Editing an antibody Fv against a HicA family toxin

The target is the type II toxin-antitoxin system HicA family toxin of Microcystis aeruginosa.

Target sequence: MHECLSNQEINFARLLNAFEKAGFRITRQRKHITMTNGEQTITIPRANPVNAYTMAGIVKEAGLTIEEFLELL

Starting Fv, numbered sequentially along each chain: VH: EVQLQESGPGLVKPSQSLSLTCTVTGYSITSEDYWNWLRQLPGNKLEWMGYISFAGITNYNPSLKRRISITRDTSKNQFFLQLNSVTTEDTATYYCARNEAERIGDFDYWGQGTSVTVSS VL: DIQMTQTTSSLSASLGDRVTISCRASQDIDNYLNWYQQKPDGTVKLLIYYASNLQSGVPSRFSGSGSGTDYSLTISNLDQDDIATYFCQQGAILPYTFGGGTKLEIK

In silico complex, binder last:
Amino acid sequence: MHECLSNQEINFARLLNAFEKAGFRITRQRKHITMTNGEQTITIPRANPVNAYTMAGIVKEAGLTIEEFLELL
Amino acid sequence: EVQLQESGPGLVKPSQSLSLTCTVTGYSITSEDYWNWLRQLPGNKLEWMGYISFAGITNYNPSLKRRISITRDTSKNQFFLQLNSVTTEDTATYYCARNEAERIGDFDYWGQGTSVTVSS
Amino acid sequence: DIQMTQTTSSLSASLGDRVTISCRASQDIDNYLNWYQQKPDGTVKLLIYYASNLQSGVPSRFSGSGSGTDYSLTISNLDQDDIATYFCQQGAILPYTFGGGTKLEIK
């Protein structure tokens, strides 16, 4: 897990914005928000802030490096 | 305060394309949020058509997929609806509306609506 | 797609009355249910979001309740300005879908 990610206070809305920039689209929004880019599907919790371990897992599922993700914030 | 206003032709012939513009004032469409098209068909049938996000990503109602295109011009703070191959069943009042990013799923600001009739 | 049903298509009530408008979803939408007011001129406004939260600027005589598949909008102390059609809408699963509307008339 990247140390820079552990120091970020990121709420779920900022994660949605970042993944929209990466080409993901929302398909379902309940307790968790589901997004897809057609090849991969990710699930984002509604949390403020999102746990850094959880966030790193989502970034990996999205097929992004931590560096690529940080550029989208 | 955010304001949305629809504009475009009120009459379209069958088999042609319907094109509408939503002009947004008081907020940049590239800041955040989701910019939607909806329509009200006869019988009070409200239908979500699709959106374009602040990042330019579109999401369409599957019922209209293949016929719908939503685009934008960020320099004019406008987004557009194009609906191809229209029939009389596309006669409706068309609305543009916003989803706020943190809430996503409700439409907190609506345009006034514009009536479009599809007739020969 | 989630089907939203408002079984009452119209109702008539008197000034000062309290009315309740019902909405049912074809599956659990976990309170991602919104209510809108459409005035006769076609103007649409959000009243209630997430089943029970009052939108900013909306009078407190409007309230929402329910859970799961069954939801209600209550309008207390009916006013002439409340002549409108009321729609429920689910925001849980795309495509977003609306109920058929309930037209409120005041006698």

All structures and binding effects here are computed predictions, not measurements.

Does the VL A92S variant enhance binding to the target?

Prediction: Yes, greatly. In CDR-L3, alanine holds target Q29 through a backbone-to-backbone hydrogen bond. Serine keeps it and adds bonds to the Q29 backbone and to target R30. Although VL Y96 loses its bond to Q29, a small hydroxyl seems well suited to this polar spot. This variant becomes the incumbent, the design on which further edits are made.

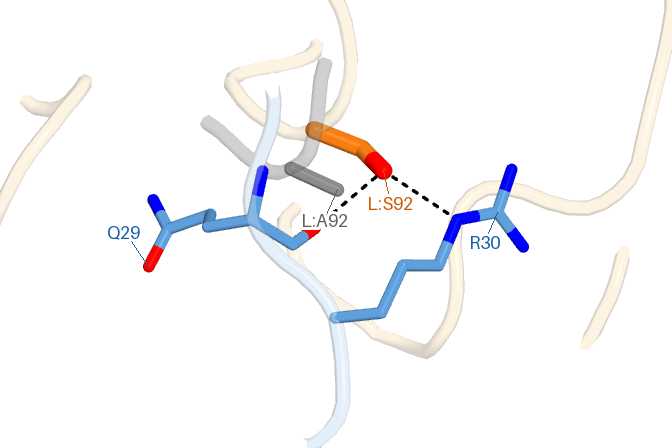
VL A92S beside target Q29 and R30, with the old side chain gray, the new one orange and target residues blue. Dashes in these pictures mark polar contacts in a single prediction; the text follows the consensus of the predictions, so the two can differ.

How is binding affected by VL S92F?

Prediction: Very negatively. No reliable bound structure emerges, so the new contacts are unknown. Phenylalanine cannot supply serine's side-chain hydrogen bonds, and its ring may crowd the backbone pairing with target Q29. Serine stays.

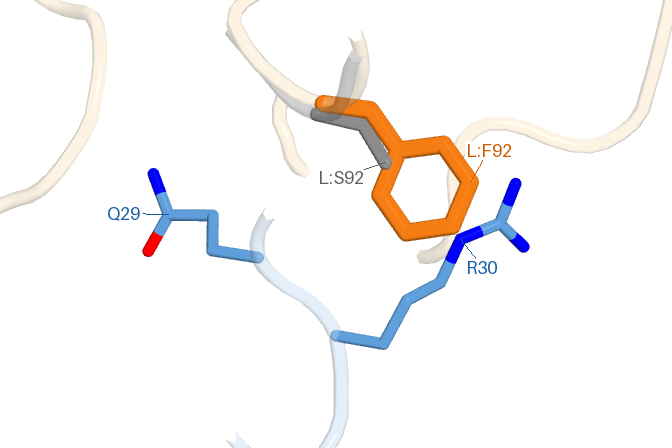
VL S92F laid onto the incumbent's pose, near target Q29 and R30.

Claim: VH G105R binds better than the incumbent. Agree or disagree?

Prediction: Disagree; it binds worse. This CDR-H3 glycine only grazes target Q29. Arginine bonds to the backbone of target Q29 and R30, but also lies against target R46. Repulsion between the two positive charges plausibly outweighs the added bonds, and the edit is dropped.

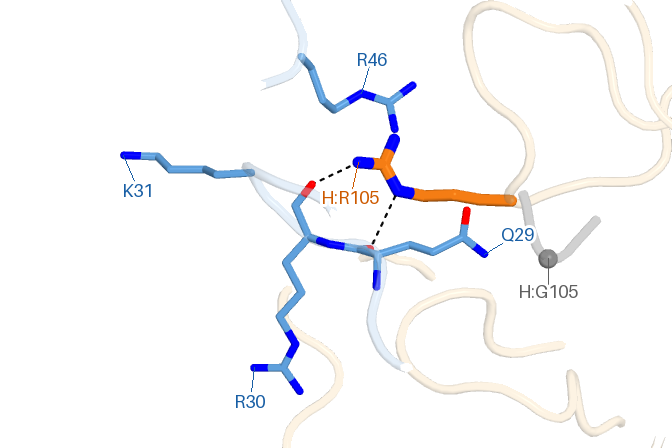
VH G105R with target Q29, R30, K31 and R46.

What would you expect from VH I104N?

Prediction: Expect weaker binding. The CDR-H3 isoleucine rests against target I26, Q29 and I33. Asparagine touches and bonds to Q29 but leaves both target isoleucines, suggesting that this patch prefers a hydrophobic partner. The incumbent stands.

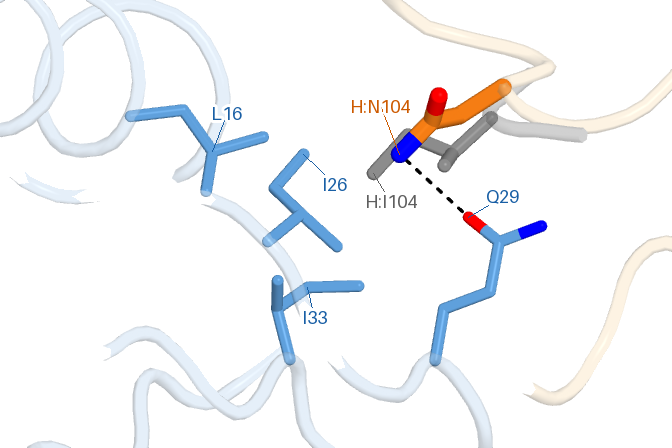
VH I104N with target L16, I26, Q29 and I33.

Does VH Y34I + VL D28I enhance binding?

Prediction: No, it sharply reduces binding, and the complex cannot be modelled with confidence. In the incumbent, VH Y34 in CDR-H1 bonds to target E20 and touches target I26, while VL D28 in CDR-L1 bonds through its backbone to target R30. Losing the tyrosine's ring and hydroxyl could matter, but the two effects cannot be separated. Neither edit is kept.

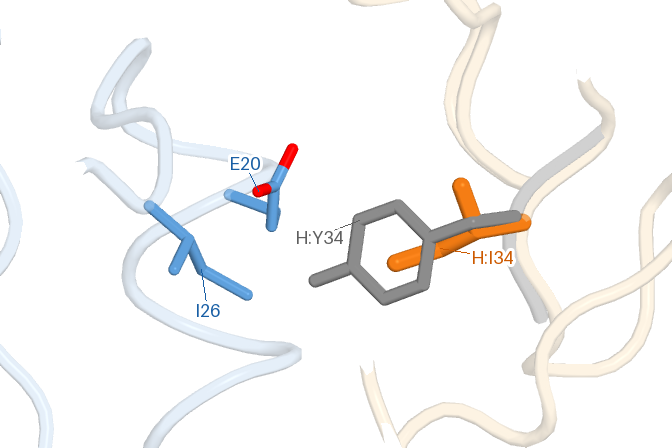
VH Y34I overlaid on the incumbent's pose, near target E20 and I26.

How is binding affected by VH Y34D?

Prediction: Negatively, by a wide margin, again without a dependable structure. The likely cost is tyrosine's hydrogen bond and packing, perhaps compounded by placing a negative charge near target E20. Tyrosine stays.

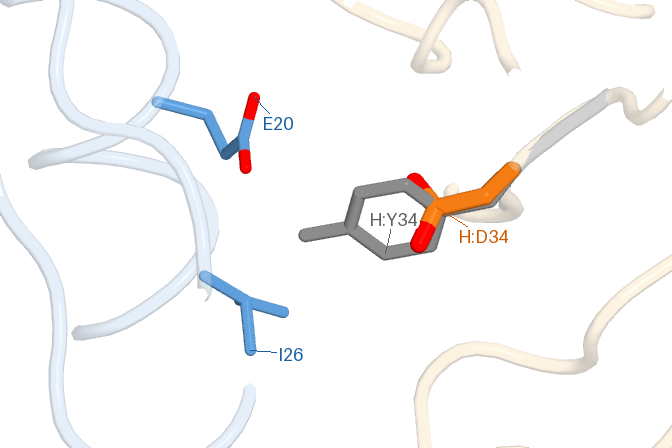
VH Y34D laid onto the incumbent's pose, near target E20 and I26.

Claim: VH F54Y + VL S92R binds better than the incumbent. Agree or disagree?

Prediction: Disagree; it binds far worse, and its placement is uncertain. VH F54 in CDR-H2 lies along target helix residues N17, E20 and K21, and tyrosine adds only a hydroxyl. The long arginine replacing serine beside target Q29 is the likelier culprit, though this pair cannot establish that. Both edits are discarded.

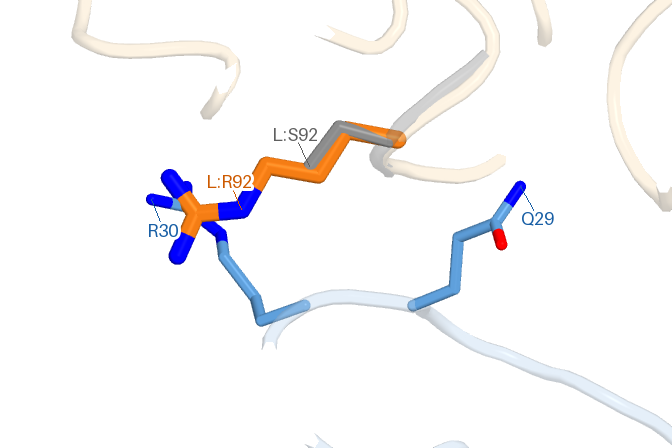
VL S92R overlaid on the incumbent's pose, near target Q29 and R30.

What would you expect from VH I104N + VL S92R?

Prediction: Expect much weaker binding, with no trustworthy model of the complex. VH I104N alone costs less and still yields a bound structure, so VL S92R appears to add damage, possibly through its bulk and its charge near target R30. The incumbent remains.

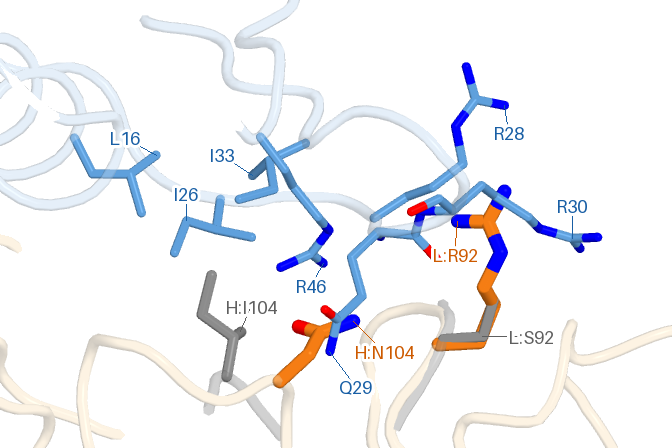
VH I104N + VL S92R laid onto the incumbent's pose, with target residues including I26, Q29, R30 and I33.

Does VL Y32T enhance binding?

Prediction: No, it reduces binding. This CDR-L1 tyrosine spans target Q29, R30 and R46, bonding to R46 and the R30 backbone. Threonine manages only a bond to the Q29 backbone. It is probably too short to replace a ring that reaches both arginines, and it is not kept.

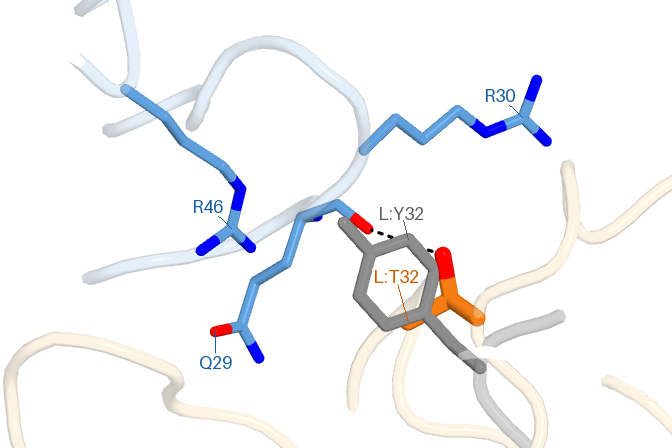
VL Y32T with target Q29, R30 and R46.

How is binding affected by VL S92N?

Prediction: It isn't, really. Asparagine preserves serine's bonds to the target Q29 backbone but loses the one to target R30, while VL D28 trades its backbone bond to R30 for a salt bridge. A compact polar side chain that engages Q29 seems sufficient. With no clear gain, serine stays.

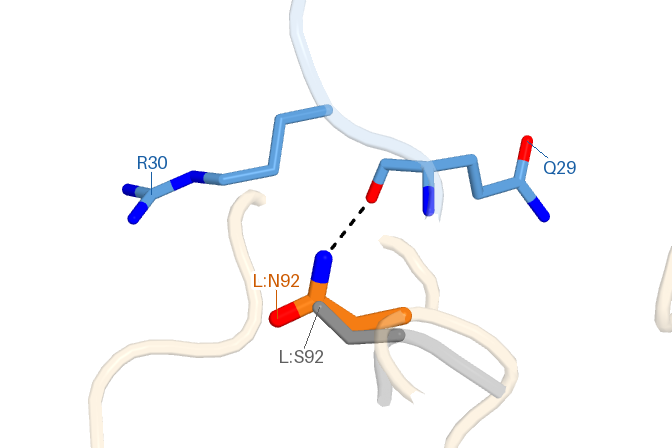
VL S92N with target Q29 and R30.

Claim: VH E102D + VL Y32L binds better than the incumbent. Agree or disagree?

Prediction: Disagree; it binds worse. In CDR-H3, glutamate rests on target A13, which the shorter aspartate hardly reaches. Leucine keeps contact with target Q29 but gives up tyrosine's hold on target R30 and R46. Either loss could contribute, and neither edit carries forward.

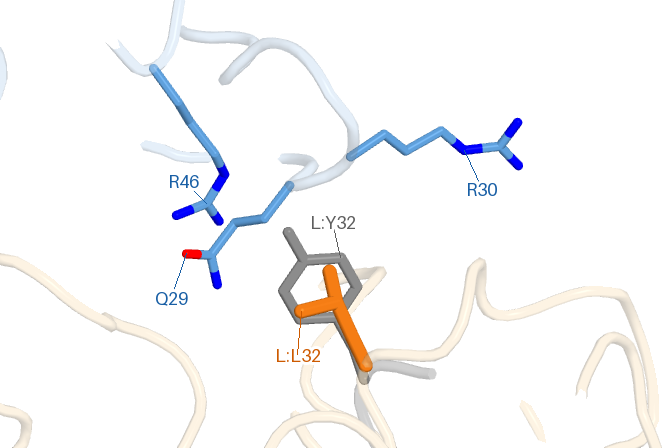
VL Y32L with target Q29, R30 and R46.

What would you expect from VH S53N?

Prediction: Expect stronger binding. Serine and asparagine both bond to target E20 from CDR-H2. Elsewhere, VH E102 gains contact with target F12, while VH F54 and A55 lose some packing against the target helix. These contacts do not clearly explain the gain. The new incumbent carries VH S53N + VL A92S.

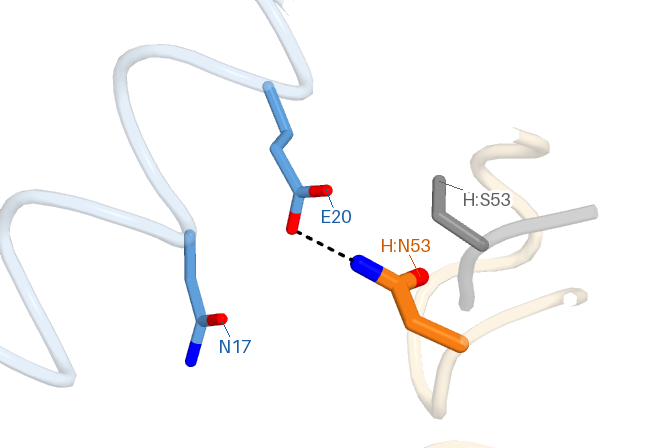
VH S53N with target N17 and E20.

Does VL S92V enhance binding?

Prediction: No, it greatly reduces binding. Valine retains the backbone pairing with target Q29 and touches target R30, but its side chain cannot bond to the Q29 backbone. Contacts also shift elsewhere, with VH I104 leaving target I33. Since serine and asparagine outperform both alanine and valine, polarity appears to matter as well as size. Serine is retained.

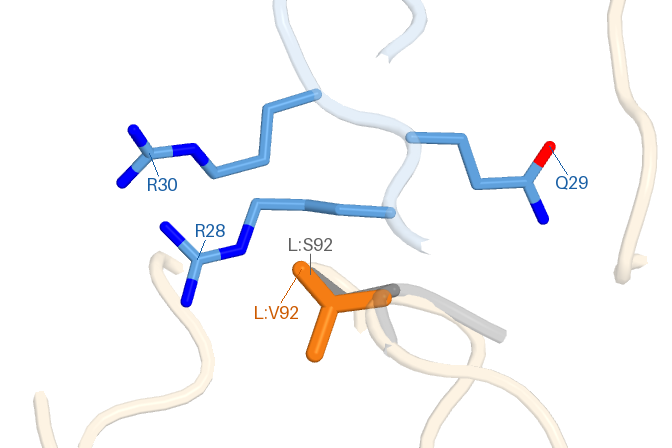
VL S92V with target R28, Q29 and R30.

How is binding affected by VH D33S + VL D28T?

Prediction: Positively. VH position 33 in CDR-H1 makes no lasting target contact before or after. VL T28 keeps the backbone bond to target R30 but loses the salt bridge that aspartate makes in the incumbent, and VL D30 forms one instead. VH N53 gains a bond to target N17, and VH E32 meets target R14. The benefit may be indirect and cannot be assigned to either edit. Both join the incumbent.

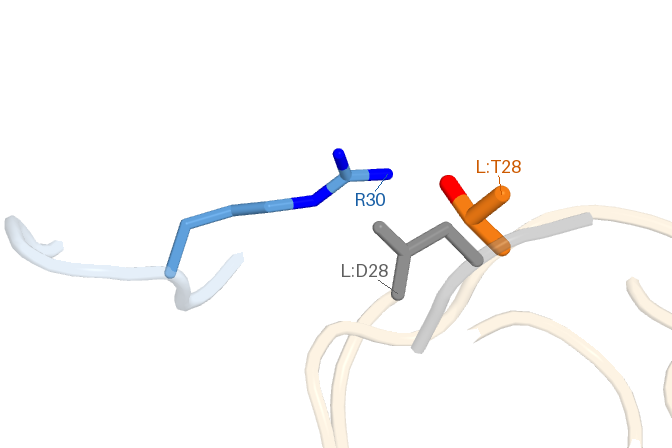
VL D28T with target R30.

Claim: VH F54Y + VL L94Y binds better than the incumbent. Agree or disagree?

Prediction: Disagree; it is about equal. Either ring at VH 54 rests on target N17. In CDR-L3, VL Y94 loses leucine's contact with target I26 but keeps the packing and backbone bond with target T27, which may explain the tolerance. Offsetting effects remain possible, and neither edit is adopted.

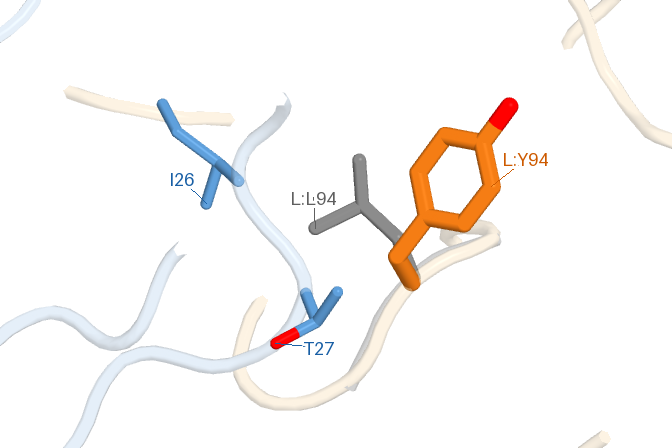
VL L94Y with target I26 and T27.

What would you expect from VL Y32L alone?

Prediction: Expect weaker binding. Leucine touches only target Q29, losing tyrosine's packing and hydrogen bonds with target R30 and R46. Threonine loses the same partners, which suggests that reaching these arginines is what makes tyrosine valuable. The incumbent stands.

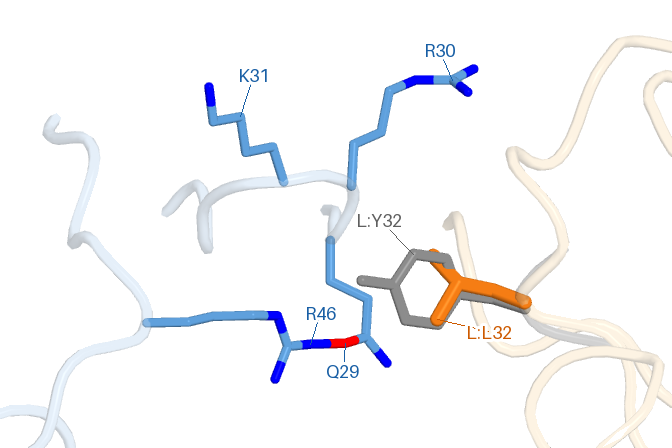
VL Y32L with target Q29, R30, K31 and R46.

The best design overall is VH D33S + VH S53N + VL D28T + VL A92S. It has a confidently modelled interface and is predicted to bind far better than the start.

Final sequence: VH: EVQLQESGPGLVKPSQSLSLTCTVTGYSITSESYWNWLRQLPGNKLEWMGYINFAGITNYNPSLKRRISITRDTSKNQFFLQLNSVTTEDTATYYCARNEAERIGDFDYWGQGTSVTVSS VL: DIQMTQTTSSLSASLGDRVTISCRASQTIDNYLNWYQQKPDGTVKLLIYYASNLQSGVPSRFSGSGSGTDYSLTISNLDQDDIATYFCQQGSILPYTFGGGTKLEIK

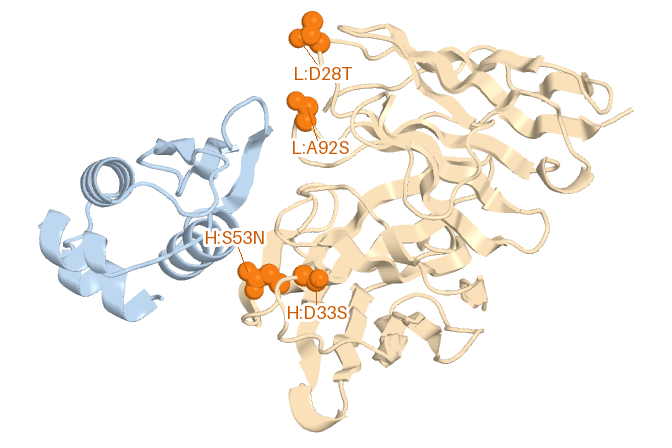
The final complex, with the target pale blue, the binder pale orange and side chains that differ from the start as orange spheres.

The predictions favor a binder that hydrogen-bonds to the target backbone around T27, Q29 and R30. There they prefer a compact polar residue at VL 92, serine or asparagine, and tyrosine at VL 32 to reach target R30 and R46. Hydrophobic isoleucine suits VH 104, beside target I33. Against the target helix, they favor tyrosine at VH 34 and asparagine at VH 53, both bonding to target E20, while VH 54 and VL 94 tolerate a joint change to tyrosine.

The predictions disfavor nonpolar or bulky side chains at VL 92, loss of the tyrosine at VL 32 or VH 34, and polar asparagine at VH 104. They also argue against bringing like charges together, as with arginine at VH 105 near target R46 or, probably, aspartate at VH 34 near target E20.